Q: The target is Group-specific protein: MFKKIGVITLLFFLLSTNAFANTNKQIEVFDCKKEMVVQKQSLDSAIQKEAVQYAKSITGPFKNLNVVPKDGHMIKIPLSKPVPITNQWLHTTIDEVLILLPLNEKPYIMLYDDENNPHFYYVKGDPKGLLKQMNVKIN

The starting binder is a nanobody, numbered sequentially along its chain: QVQLQESGGGLVQAGGSLRLSCAASGNLEAFFLMGWYRQAPGKEREFVAAIDRLGTTRYADSVKGRFTISRDNAKNTVYLQMNSLKPEDTAVYYCASMTGQYWGQGTQVTVSS

Here is the predicted structure of the unmutated complex.
Amino acid sequence: MFKKIGVITLLFFLLSTNAFANTNKQIEVFDCKKEMVVQKQSLDSAIQKEAVQYAKSITGPFKNLNVVPKDGHMIKIPLSKPVPITNQWLHTTIDEVLILLPLNEKPYIMLYDDENNPHFYYVKGDPKGLLKQMNVKIN
Amino acid sequence: QVQLQESGGGLVQAGGSLRLSCAASGNLEAFFLMGWYRQAPGKEREFVAAIDRLGTTRYADSVKGRFTISRDNAKNTVYLQMNSLKPEDTAVYYCASMTGQYWGQGTQVTVSS
Repeated sequence: MFKKIGVITLLFFLLSTNAFANTNKQIEVFDCKKEMVVQKQSLDSAIQKEAVQYAKSITGPFKNLNVVPKDGHMIKIPLSKPVPITNQWLHTTIDEVLILLPLNEKPYIMLYDDENNPHFYYVKGDPKGLLKQMNVKIN
Repeated sequence: QVQLQESGGGLVQAGGSLRLSCAASGNLEAFFLMGWYRQAPGKEREFVAAIDRLGTTRYADSVKGRFTISRDNAKNTVYLQMNSLKPEDTAVYYCASMTGQYWGQGTQVTVSS
């Protein structure tokens, strides 16, 4: 009885965990003025950890009508494992952090909730350490 | 000044396919995150699929594996390929700029059993 259960469970875990996660998840840097991805790199656990800490530092909703910077950068950081976020605005899990870095303005983030609705927030802190870890050249 | 125009809706039998199109005009920065929502009679409008300018796609669980969203940035057009349609997919489908809060007029999809 235990051997049959263990074999089935192991096979399902092995089949489900590796193939799909690796094909769709890269860190990407988008240049808003050029309107193109200018840098791609593999997921990094340290970068993901900093992105999660950044996402947990929400200070308030971003409420401007134009949520996409005309100039600056956006950094997509997928998370290899979903992370719970609970605060006065969100009670959900997230699987990606999009960091929006407008030129000469406060940075903000976009998070998808469990229903795939986007939410935009101001955050505490300076993304400079994260950018340095990624070796991103942002002027 | 953003206009979204859906097309491709219609009547189809269960198991069939439809391809919806959403032609967009106006300020292209509003088109960073484009998506499809749907609303069946007596129900709330629900999320179906989204695609961002980076090419990342997201799907409601109810349509994963059956629906595919794509975009053609040169034509300012977003597509929803709907395969293996079920009667439960019957709804008015709305194209949306999720970042600019613009909506199309909607296109009816009816899936008969």

A: All structures and binding changes here are computed predictions, not measurements.

Q: Gain, loss or no change from E29D, R58K and M98F together?

A: A predicted loss. In CDR1, the shorter D29 only grazes the target's K70, which E29 rests against. In CDR2, K58 keeps the hydrogen bond to target N116 but loses arginine's salt bridge to D95. In CDR3, F98 leaves target P118. The binder also shifts, and no one replacement can be blamed.

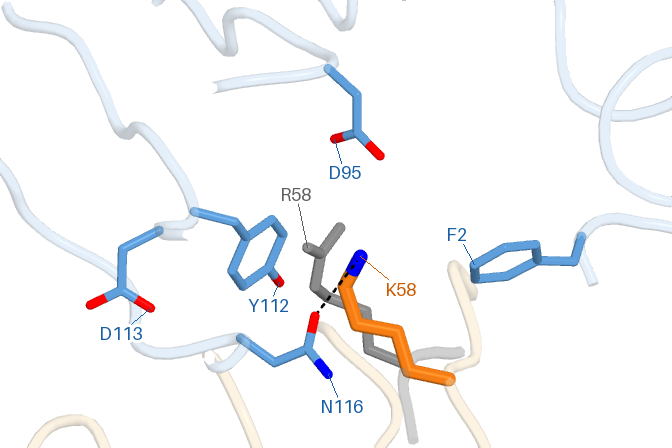
R58K near target D95, Y112 and N116, with the old side chain gray, the new one orange and target residues blue. Each close-up shows one of several predicted models, with close polar atoms joined by dashes; the text goes by what most predictions agree on, which may be fewer bonds.

Q: Is M98I alone tolerated without loss of affinity?

A: No, predicted affinity falls. The branched isoleucine lies against target P118 as methionine does, and the binder's F32 even adds contact with target M110, so the contacts don't explain the drop.

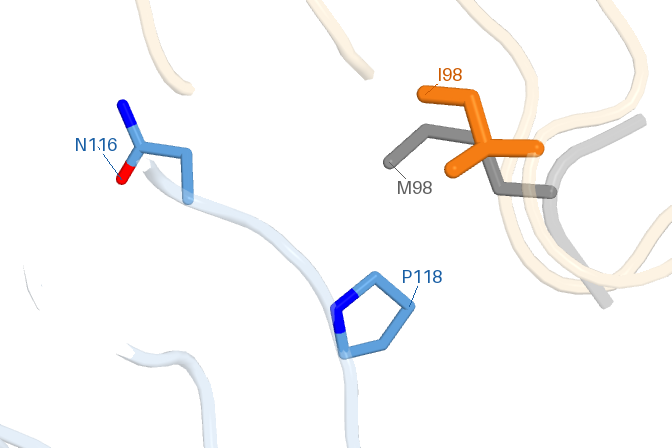
M98I beside target N116 and P118.

Q: If E29L were built, would it beat the current lead, still the starting design?

A: Probably not; it is predicted to fall short. Glutamate lies against the target's K70, whereas with leucine the model cannot place the binder reliably. A negative charge may suit that lysine better, though this is only an inference.

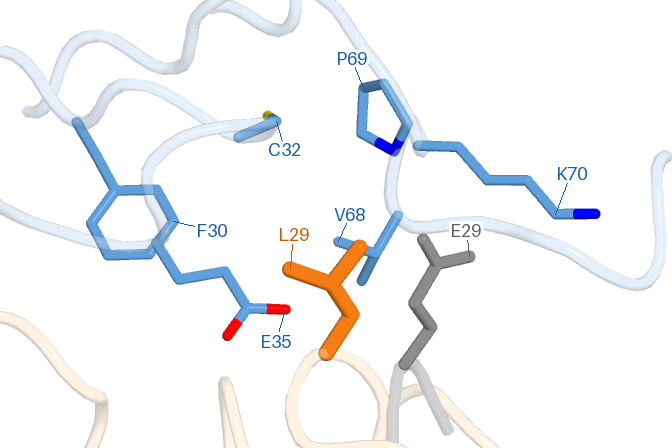
E29L near target V68, P69 and K70.

Q: How do you rate L28F, in CDR1?

A: Most likely beneficial for predicted binding. Leucine has no lasting contact, but the larger, flat ring reaches the target's E35, and the binder's E29 now also touches target V68. This variant becomes the current lead.

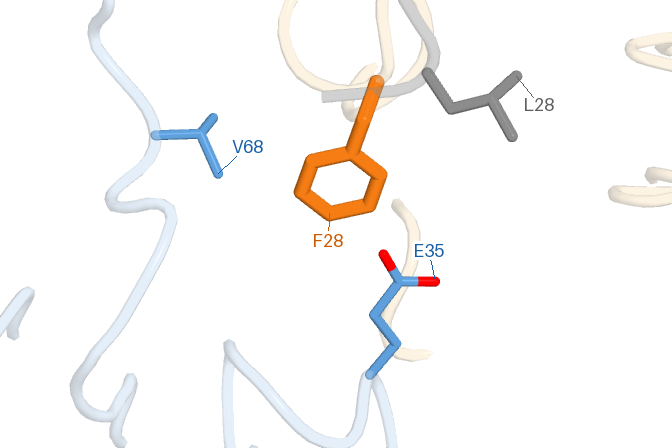
L28F with target E35 and V68.

Q: Would you keep or drop T56S, in CDR2?

A: Either way; predicted binding hardly moves. Serine gives up threonine's packing against target K76 but retains the hydrogen bond, suggesting the methyl group is dispensable. The current lead keeps T56.

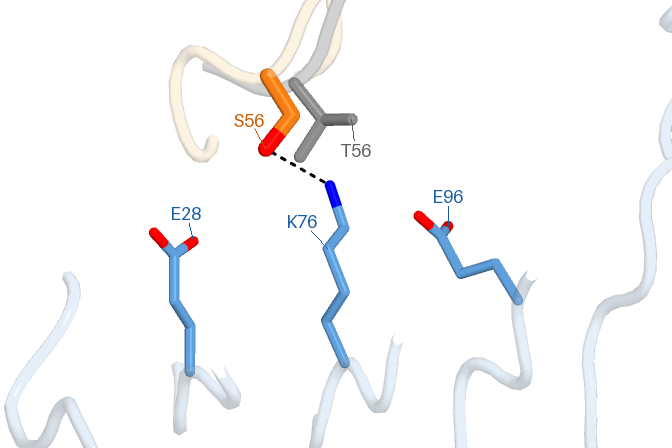
T56S near target E28, K76 and E96.

Q: What does F32I, in CDR1, do to affinity?

A: It sharply reduces predicted affinity. The phenylalanine sits on a hydrophobic patch formed by the target's V68, M74 and L98, and with isoleucine no dependable binding arrangement emerges. A smaller, branched side chain presumably cannot cover that patch.

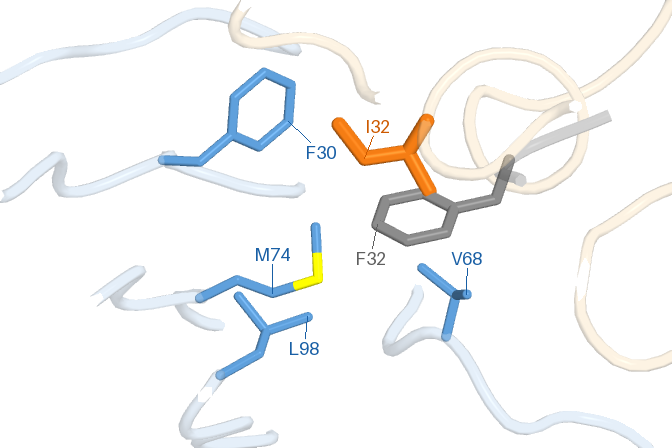
F32I among target F30, V68, M74 and L98.

Q: Do F28N, E29F and R53H together bring a gain, a loss or no change?

A: A large predicted loss, with the binder repositioned. N28 loses hold of target E35. F29 still touches target K70 but cannot form glutamate's salt bridge. In CDR2, H53 stays on target F30 but loses arginine's salt bridge to E35. Any of these could contribute.

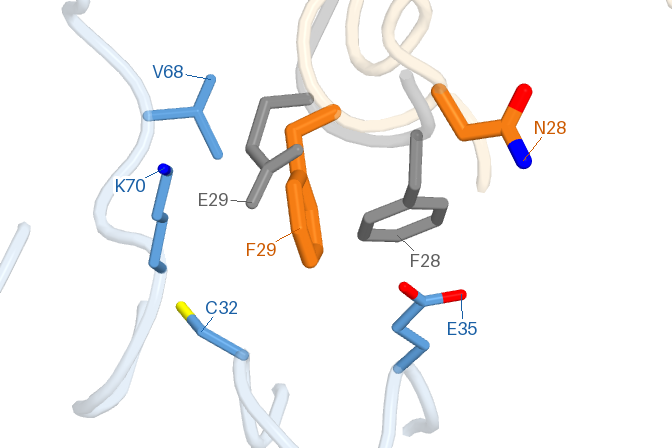
E29F and F28N near target E35, V68 and K70, with the old binder laid onto the new pose.

Q: Is F28I tolerated?

A: No, predicted affinity drops steeply. Isoleucine, like the original leucine, fails to settle against the target's E35. Being hydrophobic is apparently not enough here; reach and shape seem to matter.

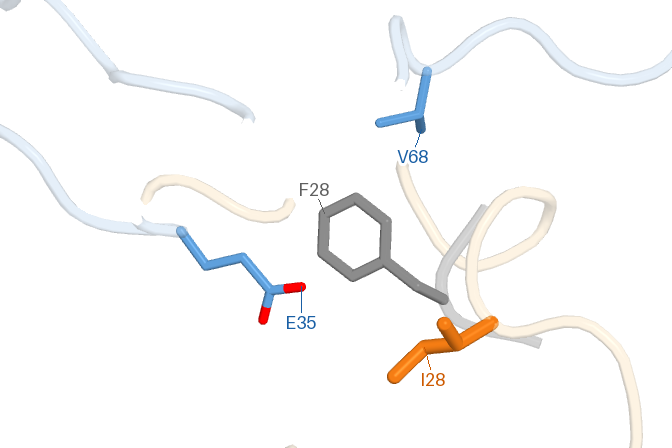
F28I with target E35 and V68.

Q: Would a variant with F28Y, L33F, T56P and T99R outdo the current lead?

A: Probably not; they are predicted to be about even. In a shifted pose, Y28 spreads across the target's F30, C32, E35, V68 and M74 and hydrogen-bonds to the P69 backbone. In CDR1, F33 trades target Y112 for V68, M110 and F120. However, P56 loses the hydrogen bond to target K76, R99 in CDR3 exchanges target V67 and F120 for P118, and the binder's R53 loses its salt bridge. Gains and losses may cancel, and nothing is carried forward.

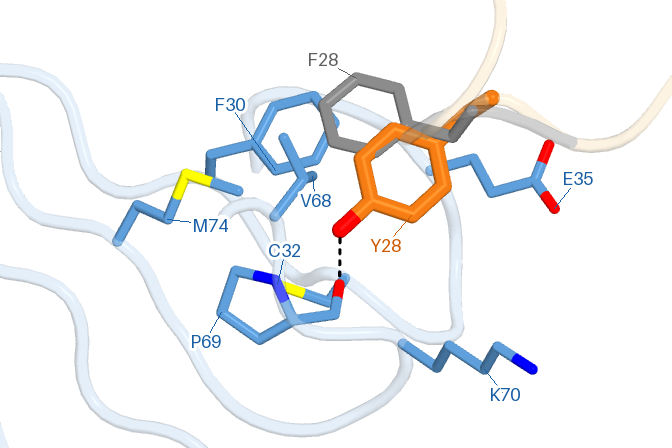
F28Y near target F30, C32, E35 and P69, with the old binder laid onto the new pose.

Q: How do you rate L33I, L54F, T56S and M98I combined?

A: Beneficial, according to the prediction. In CDR2, L54 touches the target's F30 and K76, while F54 also reaches E28, V37, M74 and L98. I33 adds target M110 to Y112 and P118, and S56 and I98 keep their partners. Since T56S alone looks neutral and M98I alone harmful, the wider coverage by F54 or I33 is a plausible cause, though neither is isolated. All four enter the current lead.

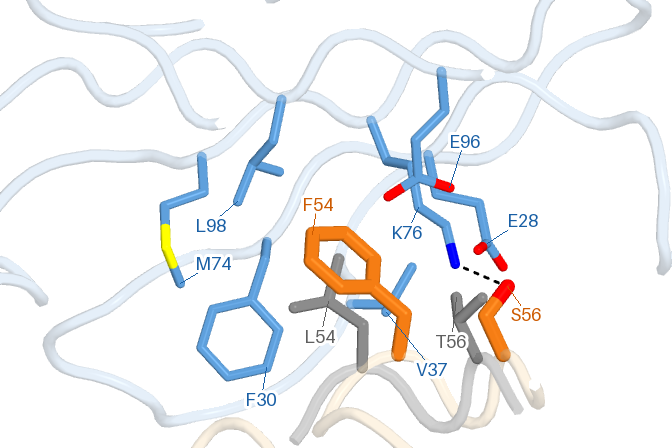
L54F and T56S near target F30, V37, M74, K76 and L98.

Q: Keep or drop F28L, I33F and D52N as a set?

A: Drop it; predicted binding suffers. L28 merely brushes target E35, whereas the ring covers F30, E35 and V68. F33 moves from target Y112 and P118 toward V67, V68 and L98. In CDR2, the neutral N52 loses aspartate's salt bridge to target K76. Their separate effects can't be told apart here.

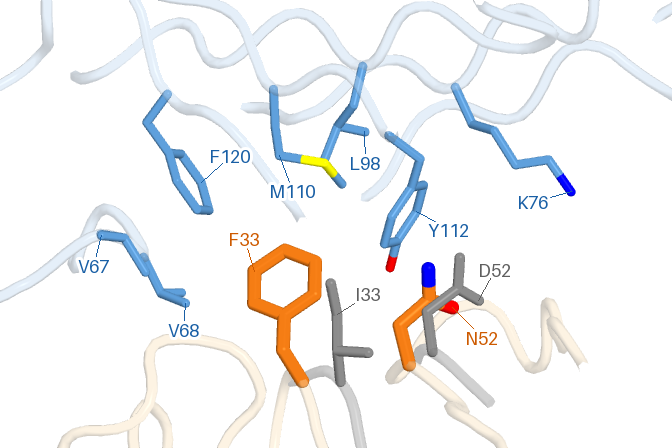
I33F and D52N near target V68, K76, L98 and M110.

Q: What happens to affinity with A30S, in CDR1?

A: It is predicted to fall. Alanine has no stable contact and serine only skims target V68, yet the binder's F28 comes away from target F30, E35 and V68. The effect may be indirect, through the shape of the loop.

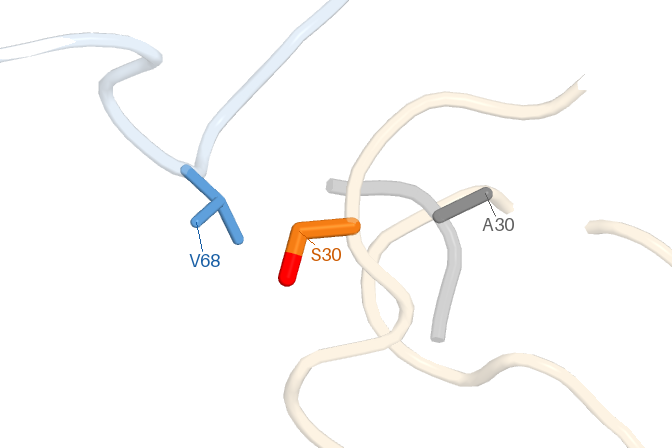
A30S near target V68, with the old binder laid onto the new pose.

Q: Gain, loss or no change from D52N by itself?

A: A large predicted loss. Asparagine removes an unfavorable closeness to the target's acidic E96, but also the salt bridge to K76, and the binder's R53 loses its hydrogen bond to the target's E35 backbone. These losses may contribute, though they don't establish that the charge is required.

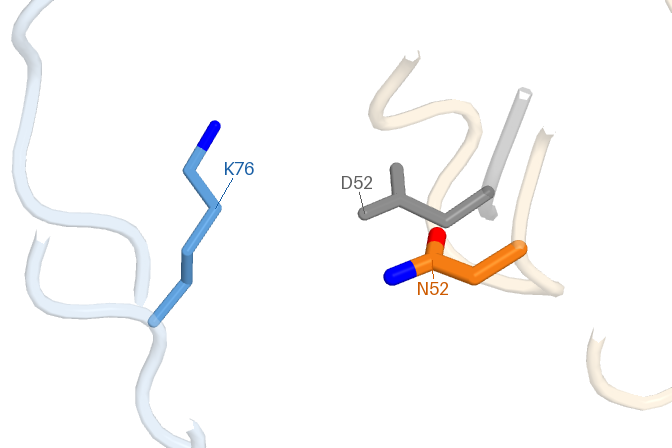
D52N beside target K76.

Q: Is F28H tolerated?

A: Yes, with predicted affinity about unchanged. Histidine replaces the packing on target F30, E35 and V68 with a hydrogen bond to E35. A flat ring seems to serve here even when polar. The current lead keeps F28.

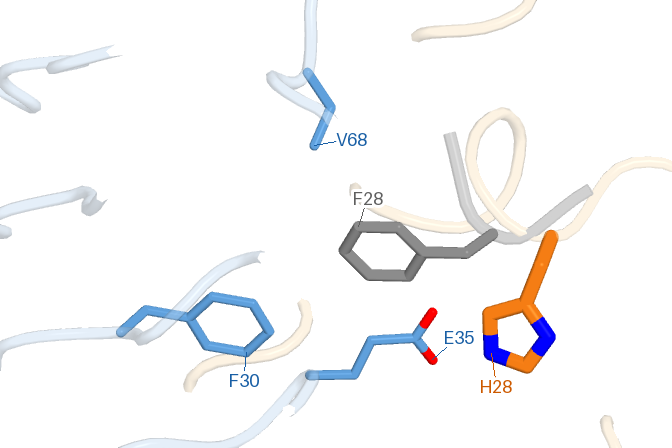
F28H with target F30, E35 and V68.

Q: Built together, would F28I, I33T and S56H beat the current lead?

A: Probably not; they are predicted to fall far short. I28 scarcely reaches target E35. T33 swaps hydrophobic contact with target M110, Y112 and P118 for a hydrogen bond to Y112. H56 hydrogen-bonds to target E28 and K76, and CDR1 gains hydrogen bonds too, but these evidently don't compensate. F28I is a suspect, given its effect alone.

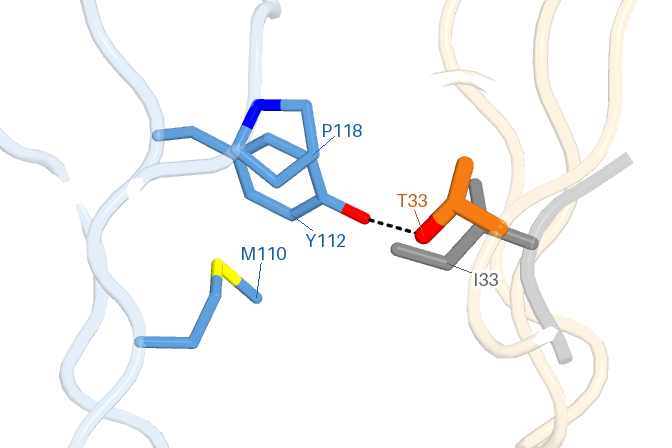
I33T near target M110, Y112 and P118.

Q: How does S56Y rate?

A: Most likely harmful to predicted binding. Tyrosine reaches the target backbone at N24 and Q26, but rests against K76 without serine's hydrogen bond. The binder's F54 also loses target M74, and R53 its bond to the E35 backbone, so the bulk may disturb CDR2.

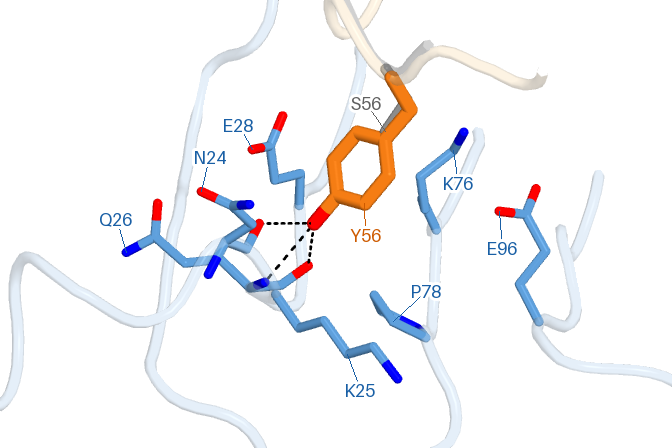
S56Y near target N24, Q26 and K76.

Q: Would you keep a variant with F28V, I33F and R58P?

A: Drop it; predicted binding is much weaker, and the pose moves. V28 makes no lasting contact, and F33 leaves target M110, Y112 and P118 for V68 and L98. P58 forfeits arginine's salt bridge to target D95, packing on Y112 and hydrogen bond to N116. Proline may also distort the backbone, but the blame can't be divided.

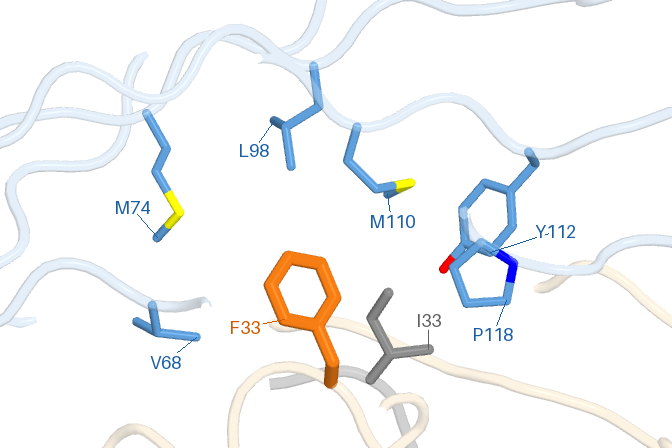
I33F among target V68, L98, M110 and Y112.

Q: What do I33F, D52S and Q101P do to affinity?

A: They raise it in the prediction. F33 lies on the target's V68, L98 and M110, while the binder's F32 moves off L98 and onto target F30. S52 loses the salt bridge to target K76, so that bridge is not essential, and relief from nearby E96 may help. Asparagine removes the same charge, however, and the contacts don't explain the different outcomes. Position 101 in CDR3 has no stable contact before or after. None earns the credit alone, and all three are carried forward.

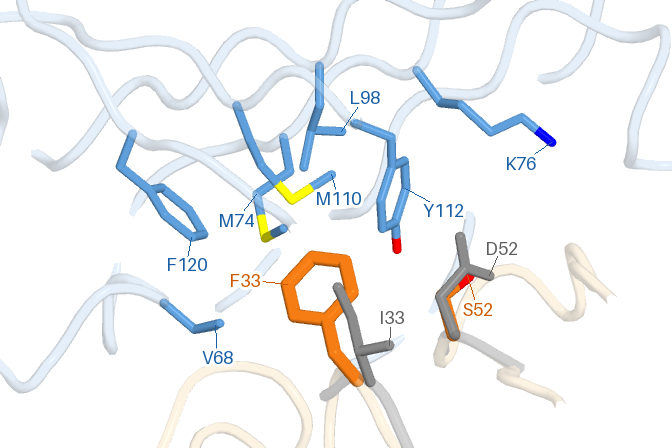
I33F and D52S near target V68, K76, L98 and M110.

Q: Which design is best overall?

A: That last variant, predicted to bind far better than the start, with a confidently modelled interface. It carries L28F, L33F, D52S, L54F, T56S, M98I and Q101P: QVQLQESGGGLVQAGGSLRLSCAASGNFEAFFFMGWYRQAPGKEREFVAAISRFGSTRYADSVKGRFTISRDNAKNTVYLQMNSLKPEDTAVYYCASITGPYWGQGTQVTVSS

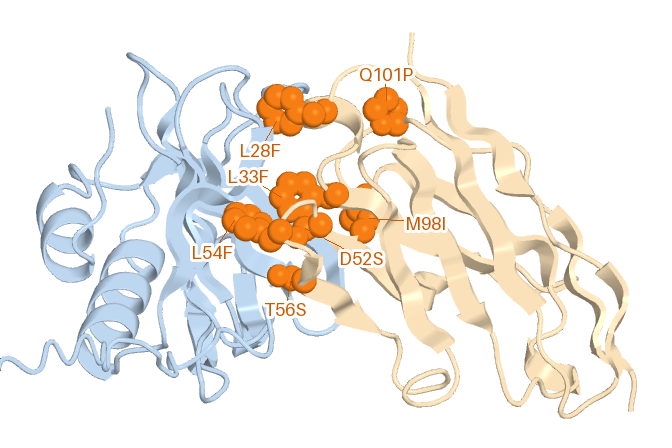
The final complex, with the target pale blue, the binder pale orange and side chains that differ from the start as orange spheres.

Q: What does this target want from a binder?

A: The predictions favor aromatic rings over the target's largely hydrophobic surface of F30, V37, V68, M74, L98 and M110. Binder F32 has direct support, while F33 and F54 are supported only in combinations. Binder position 28 favors a flat ring, phenylalanine or histidine, that reaches target E35.

Around these, the favored design pairs binder E29 with target K70, R53 with F30 and E35, and R58 with D95, Y112 and N116. A small hydroxyl side chain at binder position 56 hydrogen-bonds to target K76, and binder I98 and T99 cover the target's P118 region.

In the binder, the predictions argue against aliphatic side chains at 28, isoleucine at 32, leucine at 29, serine at 30, asparagine at 52 and tyrosine at 56. Extra hydrogen bonds are not expected to help reliably when they come at the cost of hydrophobic packing.